# Substitutions in a nanobody against a cyclophilin-like protein

The target was a cyclophilin-like domain-containing protein from the Terrabacteria group.

Target sequence: MYITVGDQTLTATFADNPSAEEFRALLDQGPVTVTMEDYGGFEKVGPLGAPLTRSDERITTQPGDIILYQGDQITIYYDTNTWTFTRLARIDDPSGLRELLGDGTVQVTFSLA

Starting nanobody, numbered sequentially along the chain: EVQLLESGGGEVQPGGSLRLSCAASGFTLSEYQMSWYRQAPGKQREWVSVITMDSFIDYAESVKGRFTISRDNAKNTLYLQMSSLRAEDTAVYYCTSIEYIPDRGRAGKRYWGQGTLVTVKP

Predicted structure:
Amino acid sequence: MYITVGDQTLTATFADNPSAEEFRALLDQGPVTVTMEDYGGFEKVGPLGAPLTRSDERITTQPGDIILYQGDQITIYYDTNTWTFTRLARIDDPSGLRELLGDGTVQVTFSLA
Amino acid sequence: EVQLLESGGGEVQPGGSLRLSCAASGFTLSEYQMSWYRQAPGKQREWVSVITMDSFIDYAESVKGRFTISRDNAKNTLYLQMSSLRAEDTAVYYCTSIEYIPDRGRAGKRYWGQGTLVTVKP
Repeated sequence: MYITVGDQTLTATFADNPSAEEFRALLDQGPVTVTMEDYGGFEKVGPLGAPLTRSDERITTQPGDIILYQGDQITIYYDTNTWTFTRLARIDDPSGLRELLGDGTVQVTFSLA
Repeated sequence: EVQLLESGGGEVQPGGSLRLSCAASGFTLSEYQMSWYRQAPGKQREWVSVITMDSFIDYAESVKGRFTISRDNAKNTLYLQMSSLRAEDTAVYYCTSIEYIPDRGRAGKRYWGQGTLVTVKP
């Protein structure tokens, strides 16, 4: 999976769960662009536009975690938060992620290619 | 005003133990998600452990089995019991808090202490 912010693209690895399989299937239909905002000082969050099955677990997030919150919100974590989440993927190399995402609202594109 | 004050750092031999304390004021510690972070010289700050309001506990893999997080609600104090200390545990240790907000539309602010230095001698 690829995550594109501006002119930079990161690689990420899907989690092994039914929700991540559904997310992969969604991206197989084409790229998904999400308008994402800061929340809590630890994540960017935006509406996925389609509900996915939840595979919720108690998770302490790490920088680079791609999380589904309550089945309809996609998040990119750049710090830790412990809550009930579904992990969809993890960015392979999260170094520099906070700087890449910047402050405030950002457009993020998720794709298979 | 929210304040976090760490103490208990110092020098220790490899394999030794230390107990860090974090005294909280300006809020009730048990109503917040409390964490320990550390920053070794020349490295990025890293998460160590968390204890949630409902007493769920988690650890970074690198400290699991050696460190124990706990709190004393009567003293409004967070603890980190460190044992089997190694050279790579040398760092400034920080206490942090995040206010729990049930509605995710109201982000909690993370507060930081000043840190306490732990040095594991060679």

Every structure and binding outcome here was predicted by computer, not measured.

## 1. F56G+D58H

The CDR2 pair F56G+D58H was predicted to weaken binding greatly. In the starting nanobody, Phe56 lay against target Arg58 and Thr82, while Asp58 hydrogen-bonded to target Thr60. With both ring and carboxylate removed, the model could not place the variant reliably.

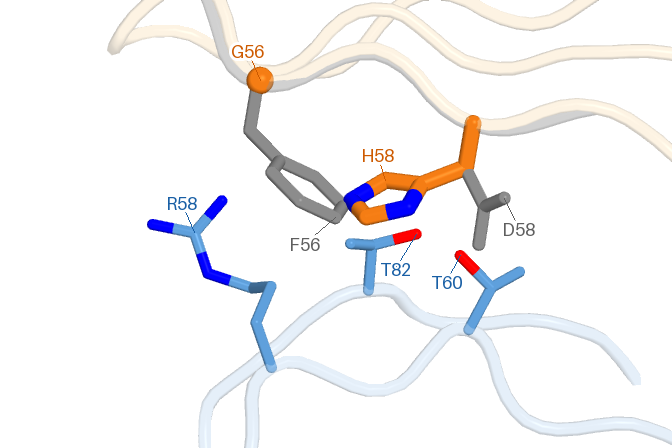
F56G+D58H overlaid on the earlier pose, with old side chains gray, new ones orange, and target Arg58, Thr60 and Thr82 blue. Here and below, any dashes link polar atoms that lie close in one sampled model; the text goes by what most predictions agree on, which may be fewer bonds.

## 2. P102V+A107P

In CDR3, P102V+A107P was expected to hurt. Position 102 made no lasting contact either way, while Pro107 settled against target Tyr39 and Phe42. Binder Tyr100 gained a hydrogen bond to target Asn81, but binder Gln33 lost its bond to the target's Thr82 backbone, perhaps the costlier change.

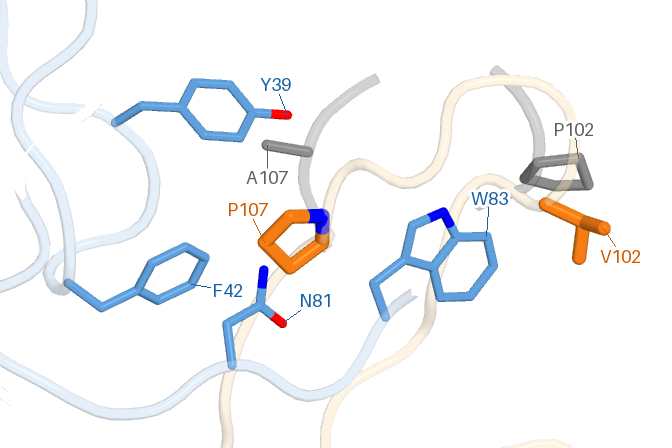
P102V+A107P near target Tyr39, Phe42, Asn81 and Trp83, with the old binder overlaid on the new pose.

## 3. T52W+R106M

With T52W+R106M, the nanobody was far less likely to bind, by the model. Thr52 in CDR2 had rested on target Thr82, and Arg106 in CDR3 had only grazed target Tyr39. No trustworthy complex emerged, so crowding by the bulky tryptophan remained a guess.

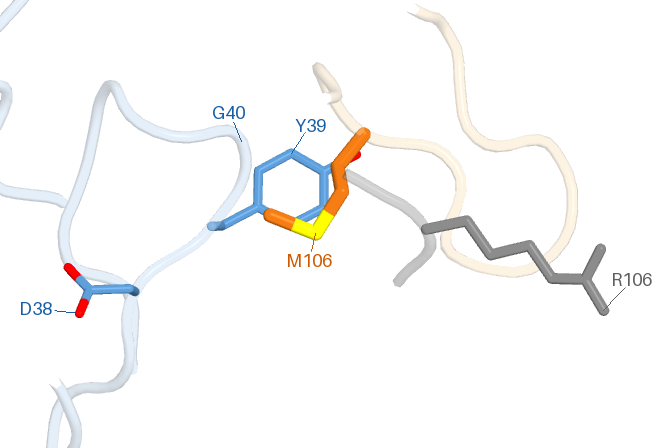
R106M overlaid on the earlier pose, beside target Asp38, Tyr39 and Gly40.

## 4. R106F+G108I

The CDR3 substitutions R106F+G108I were predicted to strengthen binding, and this variant became the current lead. Phe106 nestled against target Tyr39, Val45 and Tyr69, a patch suited to an aromatic ring. Ile108, like the glycine before it, only skimmed the surface. Binder Ile101 also reached target Tyr39, and binder Tyr100 hydrogen-bonded to target Asn81, suggesting a better-seated loop.

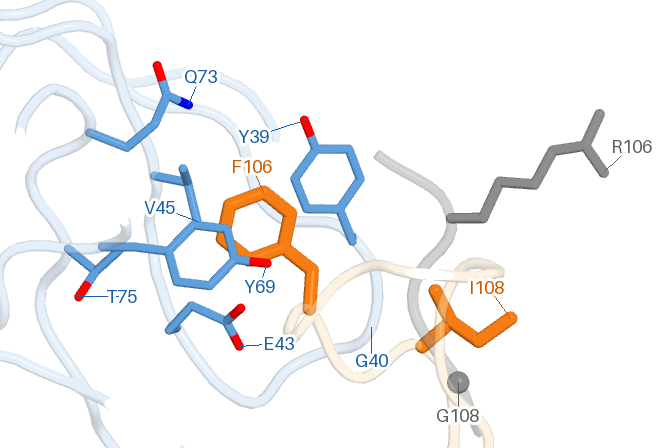
R106F+G108I near target Tyr39, Gly40, Val45 and Tyr69, with the old binder overlaid on the new pose.

## 5. F56Y+D58E

F56Y+D58E was predicted to diminish binding. In CDR2, Tyr56 still met target Arg58 and Thr82, and Glu58 kept the hydrogen bond to target Thr60. The contacts did not explain the decline.

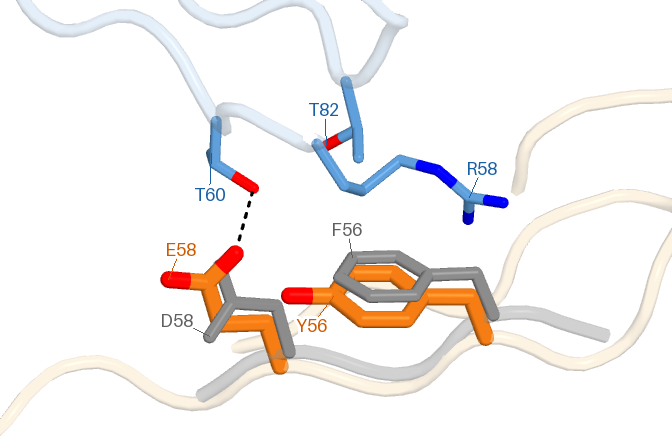
F56Y+D58E beside target Arg58, Thr60 and Thr82.

## 6. D58E+G105P

D58E+G105P was expected to make little difference and was not kept. Binder Glu58 hydrogen-bonded to both side chain and backbone of target Thr60. In CDR3, Pro105 leaned on target Tyr69, Trp83 and Phe85, keeping glycine's backbone bond to Asn81 but losing the one to Tyr69. Binder Phe106 and Ala107 also reached target Glu43 and Gly40, respectively, yet the added contacts brought no net benefit.

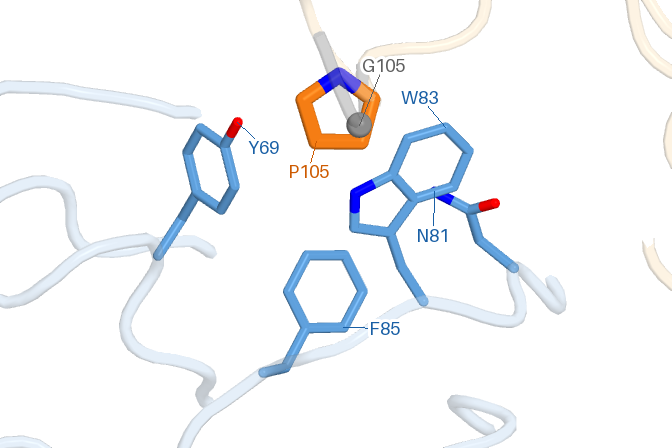
G105P among target Tyr69, Asn81, Trp83 and Phe85.

## 7. Y100W+R110L

Changing CDR3 with Y100W+R110L was predicted to weaken binding. Trp100 extended to target Tyr69 and Phe85 but gave up tyrosine's hydrogen bond to Asn81. Leu110 still touched target Phe42, but could not replace arginine's salt bridge to Asp79 or hydrogen bonds to Thr80. These polar losses probably outweighed the added aromatic contact.

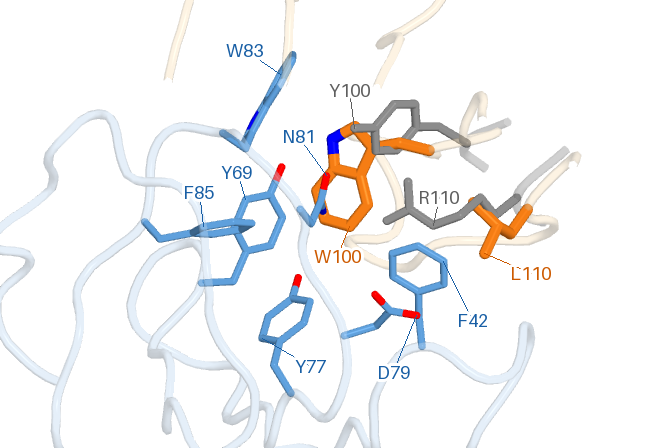
Y100W+R110L with target Phe42, Tyr69, Asp79, Asn81, Trp83 and Phe85.

## 8. F56W+F106W

By the model, F56W+F106W left the nanobody less likely to bind. Each tryptophan kept the same target partners: Arg58 and Thr82 for position 56, and Tyr39, Val45 and Tyr69 for 106. The larger rings reached nothing new, and the contacts showed no cause for the drop.

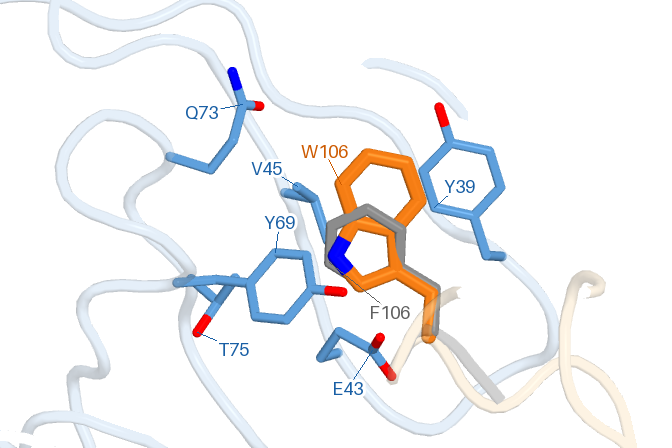
F106W beside target Tyr39, Val45 and Tyr69.

## 9. Q33T+F56D

This step, Q33T+F56D, was expected to hurt. Gln33 in CDR1 had hydrogen-bonded to the backbone and side chain of target Thr82, apparently beyond the shorter threonine's reach. Binder Asp56 formed a salt bridge with target Arg58 but also let go of Thr82, a combined loss that the charge pair seemingly could not repay.

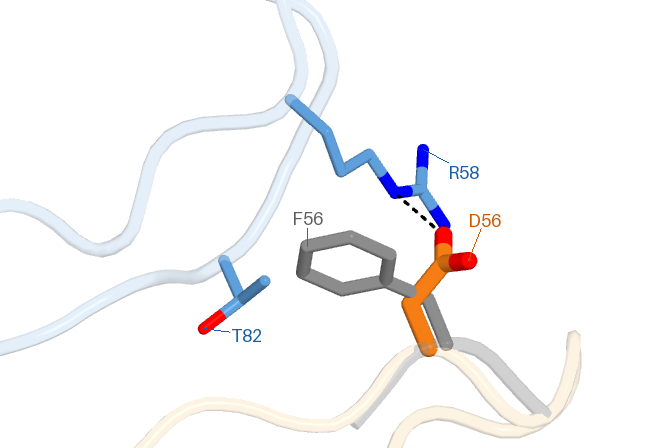
F56D next to target Arg58 and Thr82.

## 10. D58S+F106Y

Binding was predicted to diminish with D58S+F106Y. Binder Ser58 only brushed target Thr60, losing aspartate's hydrogen bond, while binder Tyr106 kept the phenylalanine's partners. The missing bond was a plausible cause, though the tyrosine's hydroxyl could have contributed.

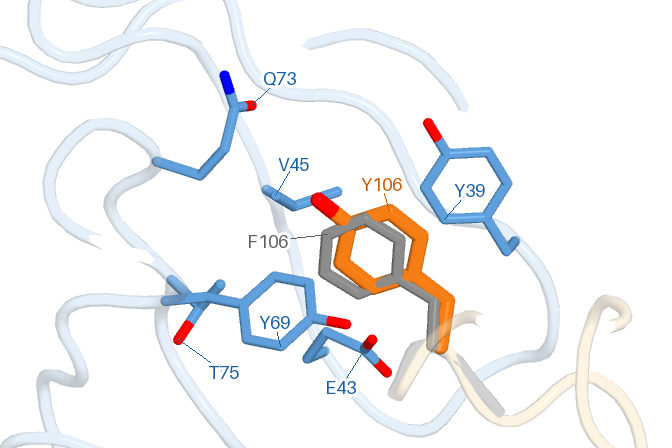
F106Y beside target Tyr39, Val45 and Tyr69.

## 11. Q33F+I101L

Q33F+I101L was predicted to weaken binding. Phe33 pressed against target Thr82 and Trp83, but its ring could not supply glutamine's hydrogen bonds, which may have mattered more. In CDR3, Leu101 met target Tyr39 as isoleucine had, while in CDR2, Val50 slipped off target Thr82.

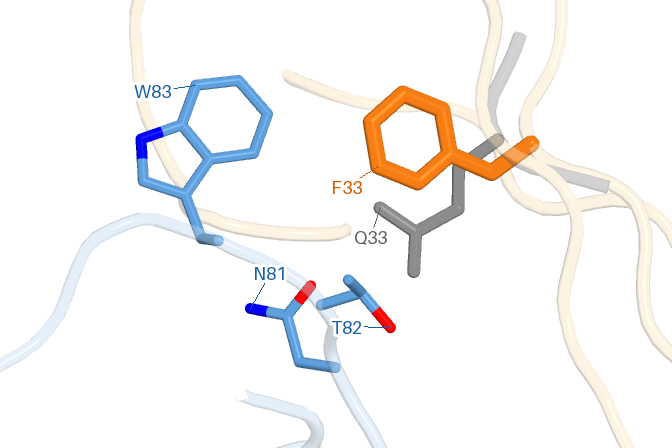
Q33F near target Asn81, Thr82 and Trp83.

## 12. I98V+Y100I

I98V+Y100I was predicted to boost binding, and both CDR3 substitutions joined the current lead. Val98 kept the contact with target Phe42, and Ile100 stayed on target Trp83 while releasing Asn81. That target asparagine now met binder Ala107 and hydrogen-bonded to binder Gln33, which gave up its bond to the target's Thr82 side chain. The smaller residues may have let their neighbors settle more favorably.

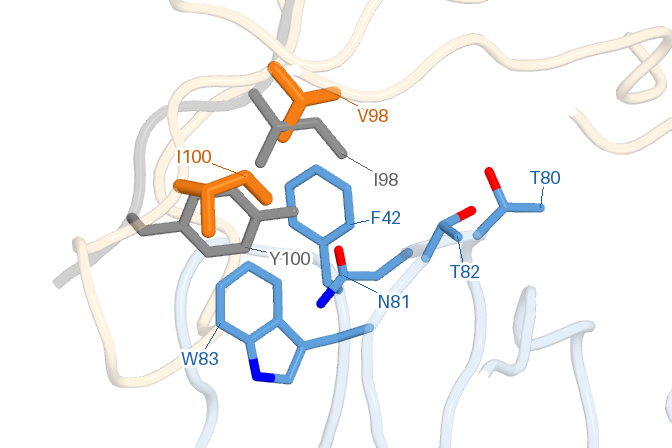
I98V+Y100I with target Phe42, Asn81, Thr82 and Trp83.

## 13. I101T+G105N

The I101T+G105N variant was less likely to bind, by the model. Thr101 retained little of isoleucine's contact with target Tyr39. Asn105 touched target Trp83 but lost glycine's backbone hydrogen bond to target Asn81, possibly through a change in loop shape.

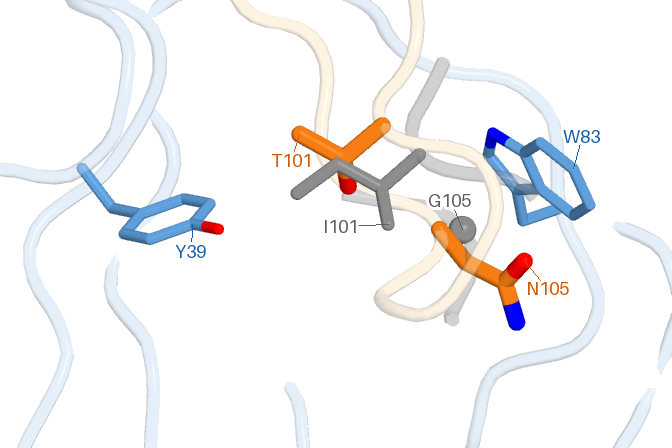
I101T+G105N beside target Tyr39 and Trp83.

## 14. I101D+F106R

I101D+F106R was expected to help and was carried forward. Asp101 loosened the contact with target Tyr39. Arg106, the starting residue, sat differently in the altered CDR3, lying along target Tyr39, Val45 and Tyr69 and forming a salt bridge with Glu43. Offering both packing and charge was a plausible advantage over phenylalanine, although neither substitution was tested alone.

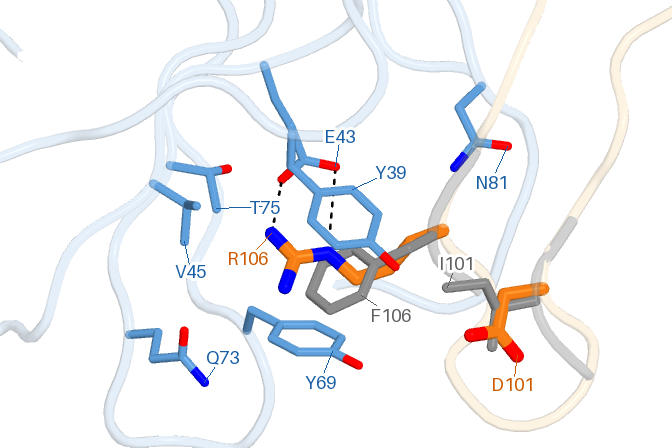
I101D+F106R near target Tyr39, Glu43, Val45 and Tyr69.

## 15. F56D+R106F

F56D+R106F was predicted to diminish binding sharply. Binder Asp56 traded the ring's packing against target Arg58 and Thr82 for a salt bridge to that arginine, which lost its hydrogen bond with binder Thr52. Binder Phe106 gave up target Val45 and the Glu43 salt bridge. Losses in both loops probably added up.

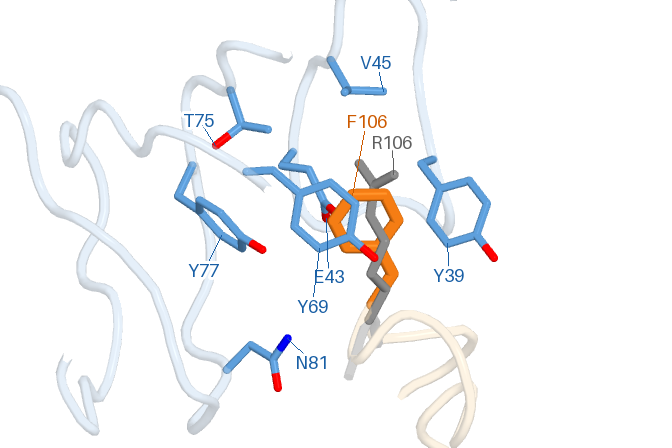
R106F beside target Tyr39, Glu43, Val45 and Tyr69.

## 16. I100K+A107P

The pair I100K+A107P was expected to hurt. Lys100 exchanged nonpolar contact with target Trp83 for hydrogen bonds to target Asn81 and the Thr82 backbone, while binder Gln33 lost its bond to that asparagine. Pro107 kept alanine's partners. The new bonds may not have repaid the cost of pulling a charged group from water.

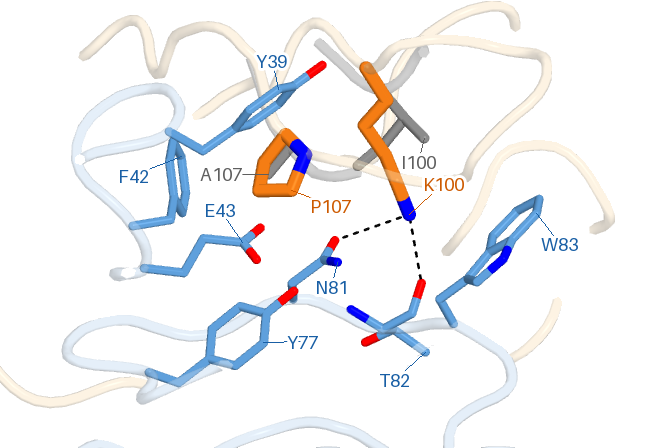
I100K+A107P with target Phe42, Asn81, Thr82 and Trp83.

## 17. V50L+A107N

V50L+A107N was predicted to weaken binding greatly. Leu50 in CDR2 made firmer contact with target Thr60 and Thr82, and Asn107 in CDR3 added hydrogen bonds to target Thr80 and Asn81. Binder Gln33, however, lost its whole hold on target Asn81 and Thr82, suggesting that the larger side chains displaced something more valuable.

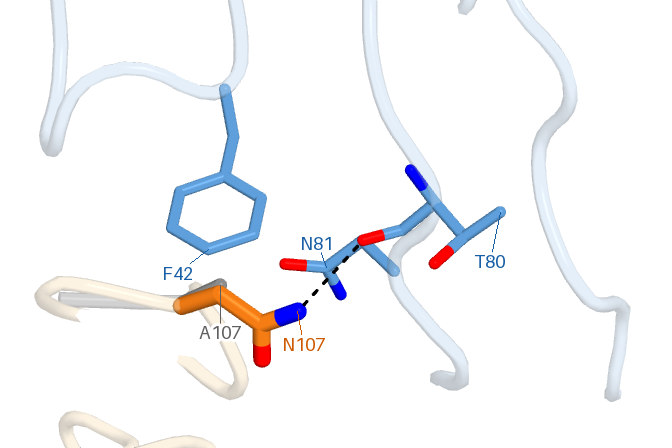
A107N beside target Phe42, Thr80 and Asn81.

## What this target wants from a binder

The best design came from step 14 and, by the model, was far more likely to bind than the start. Its net changes were I98V+Y100I+I101D+G108I.

Final sequence: EVQLLESGGGEVQPGGSLRLSCAASGFTLSEYQMSWYRQAPGKQREWVSVITMDSFIDYAESVKGRFTISRDNAKNTLYLQMSSLRAEDTAVYYCTSVEIDPDRGRAIKRYWGQGTLVTVKP

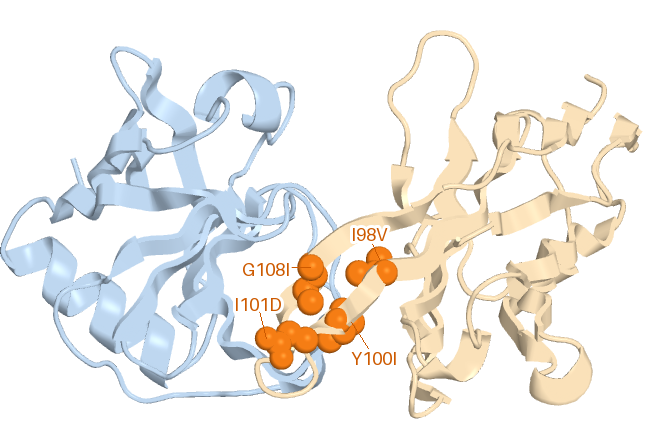
The final complex, with the target pale blue, the binder pale orange and side chains differing from the start as orange spheres.

Because substitutions came in pairs, preferences at single positions remained inferences. The predictions favored polar partners along the target's Asp79 to Thr82 stretch: binder Gln33 for Asn81 and Thr82, and binder Arg110 for Asp79 and Thr80. The nanobody's framework residues Tyr37 and Trp47 also met this stretch but were never varied.

Around target Arg58, Thr60 and Thr82, they favored keeping CDR2's small Thr52, aromatic Phe56 and an acid at 58, alongside the untested Asp54 salt bridge. In CDR3, they favored aliphatic Val98 and Ile100 against target Phe42 and Trp83, a backbone hydrogen bond from position 105 to target Asn81, a small Ala107 and, in the final loop, Arg106 reaching across the target's tyrosines to Glu43.

The predictions argued against replacing binder Gln33, Phe56 or Arg110, enlarging binder Ala107, or introducing tryptophan at the positions tried. Extra contacts often brought no predicted gain when they came at the expense of existing hydrogen bonds.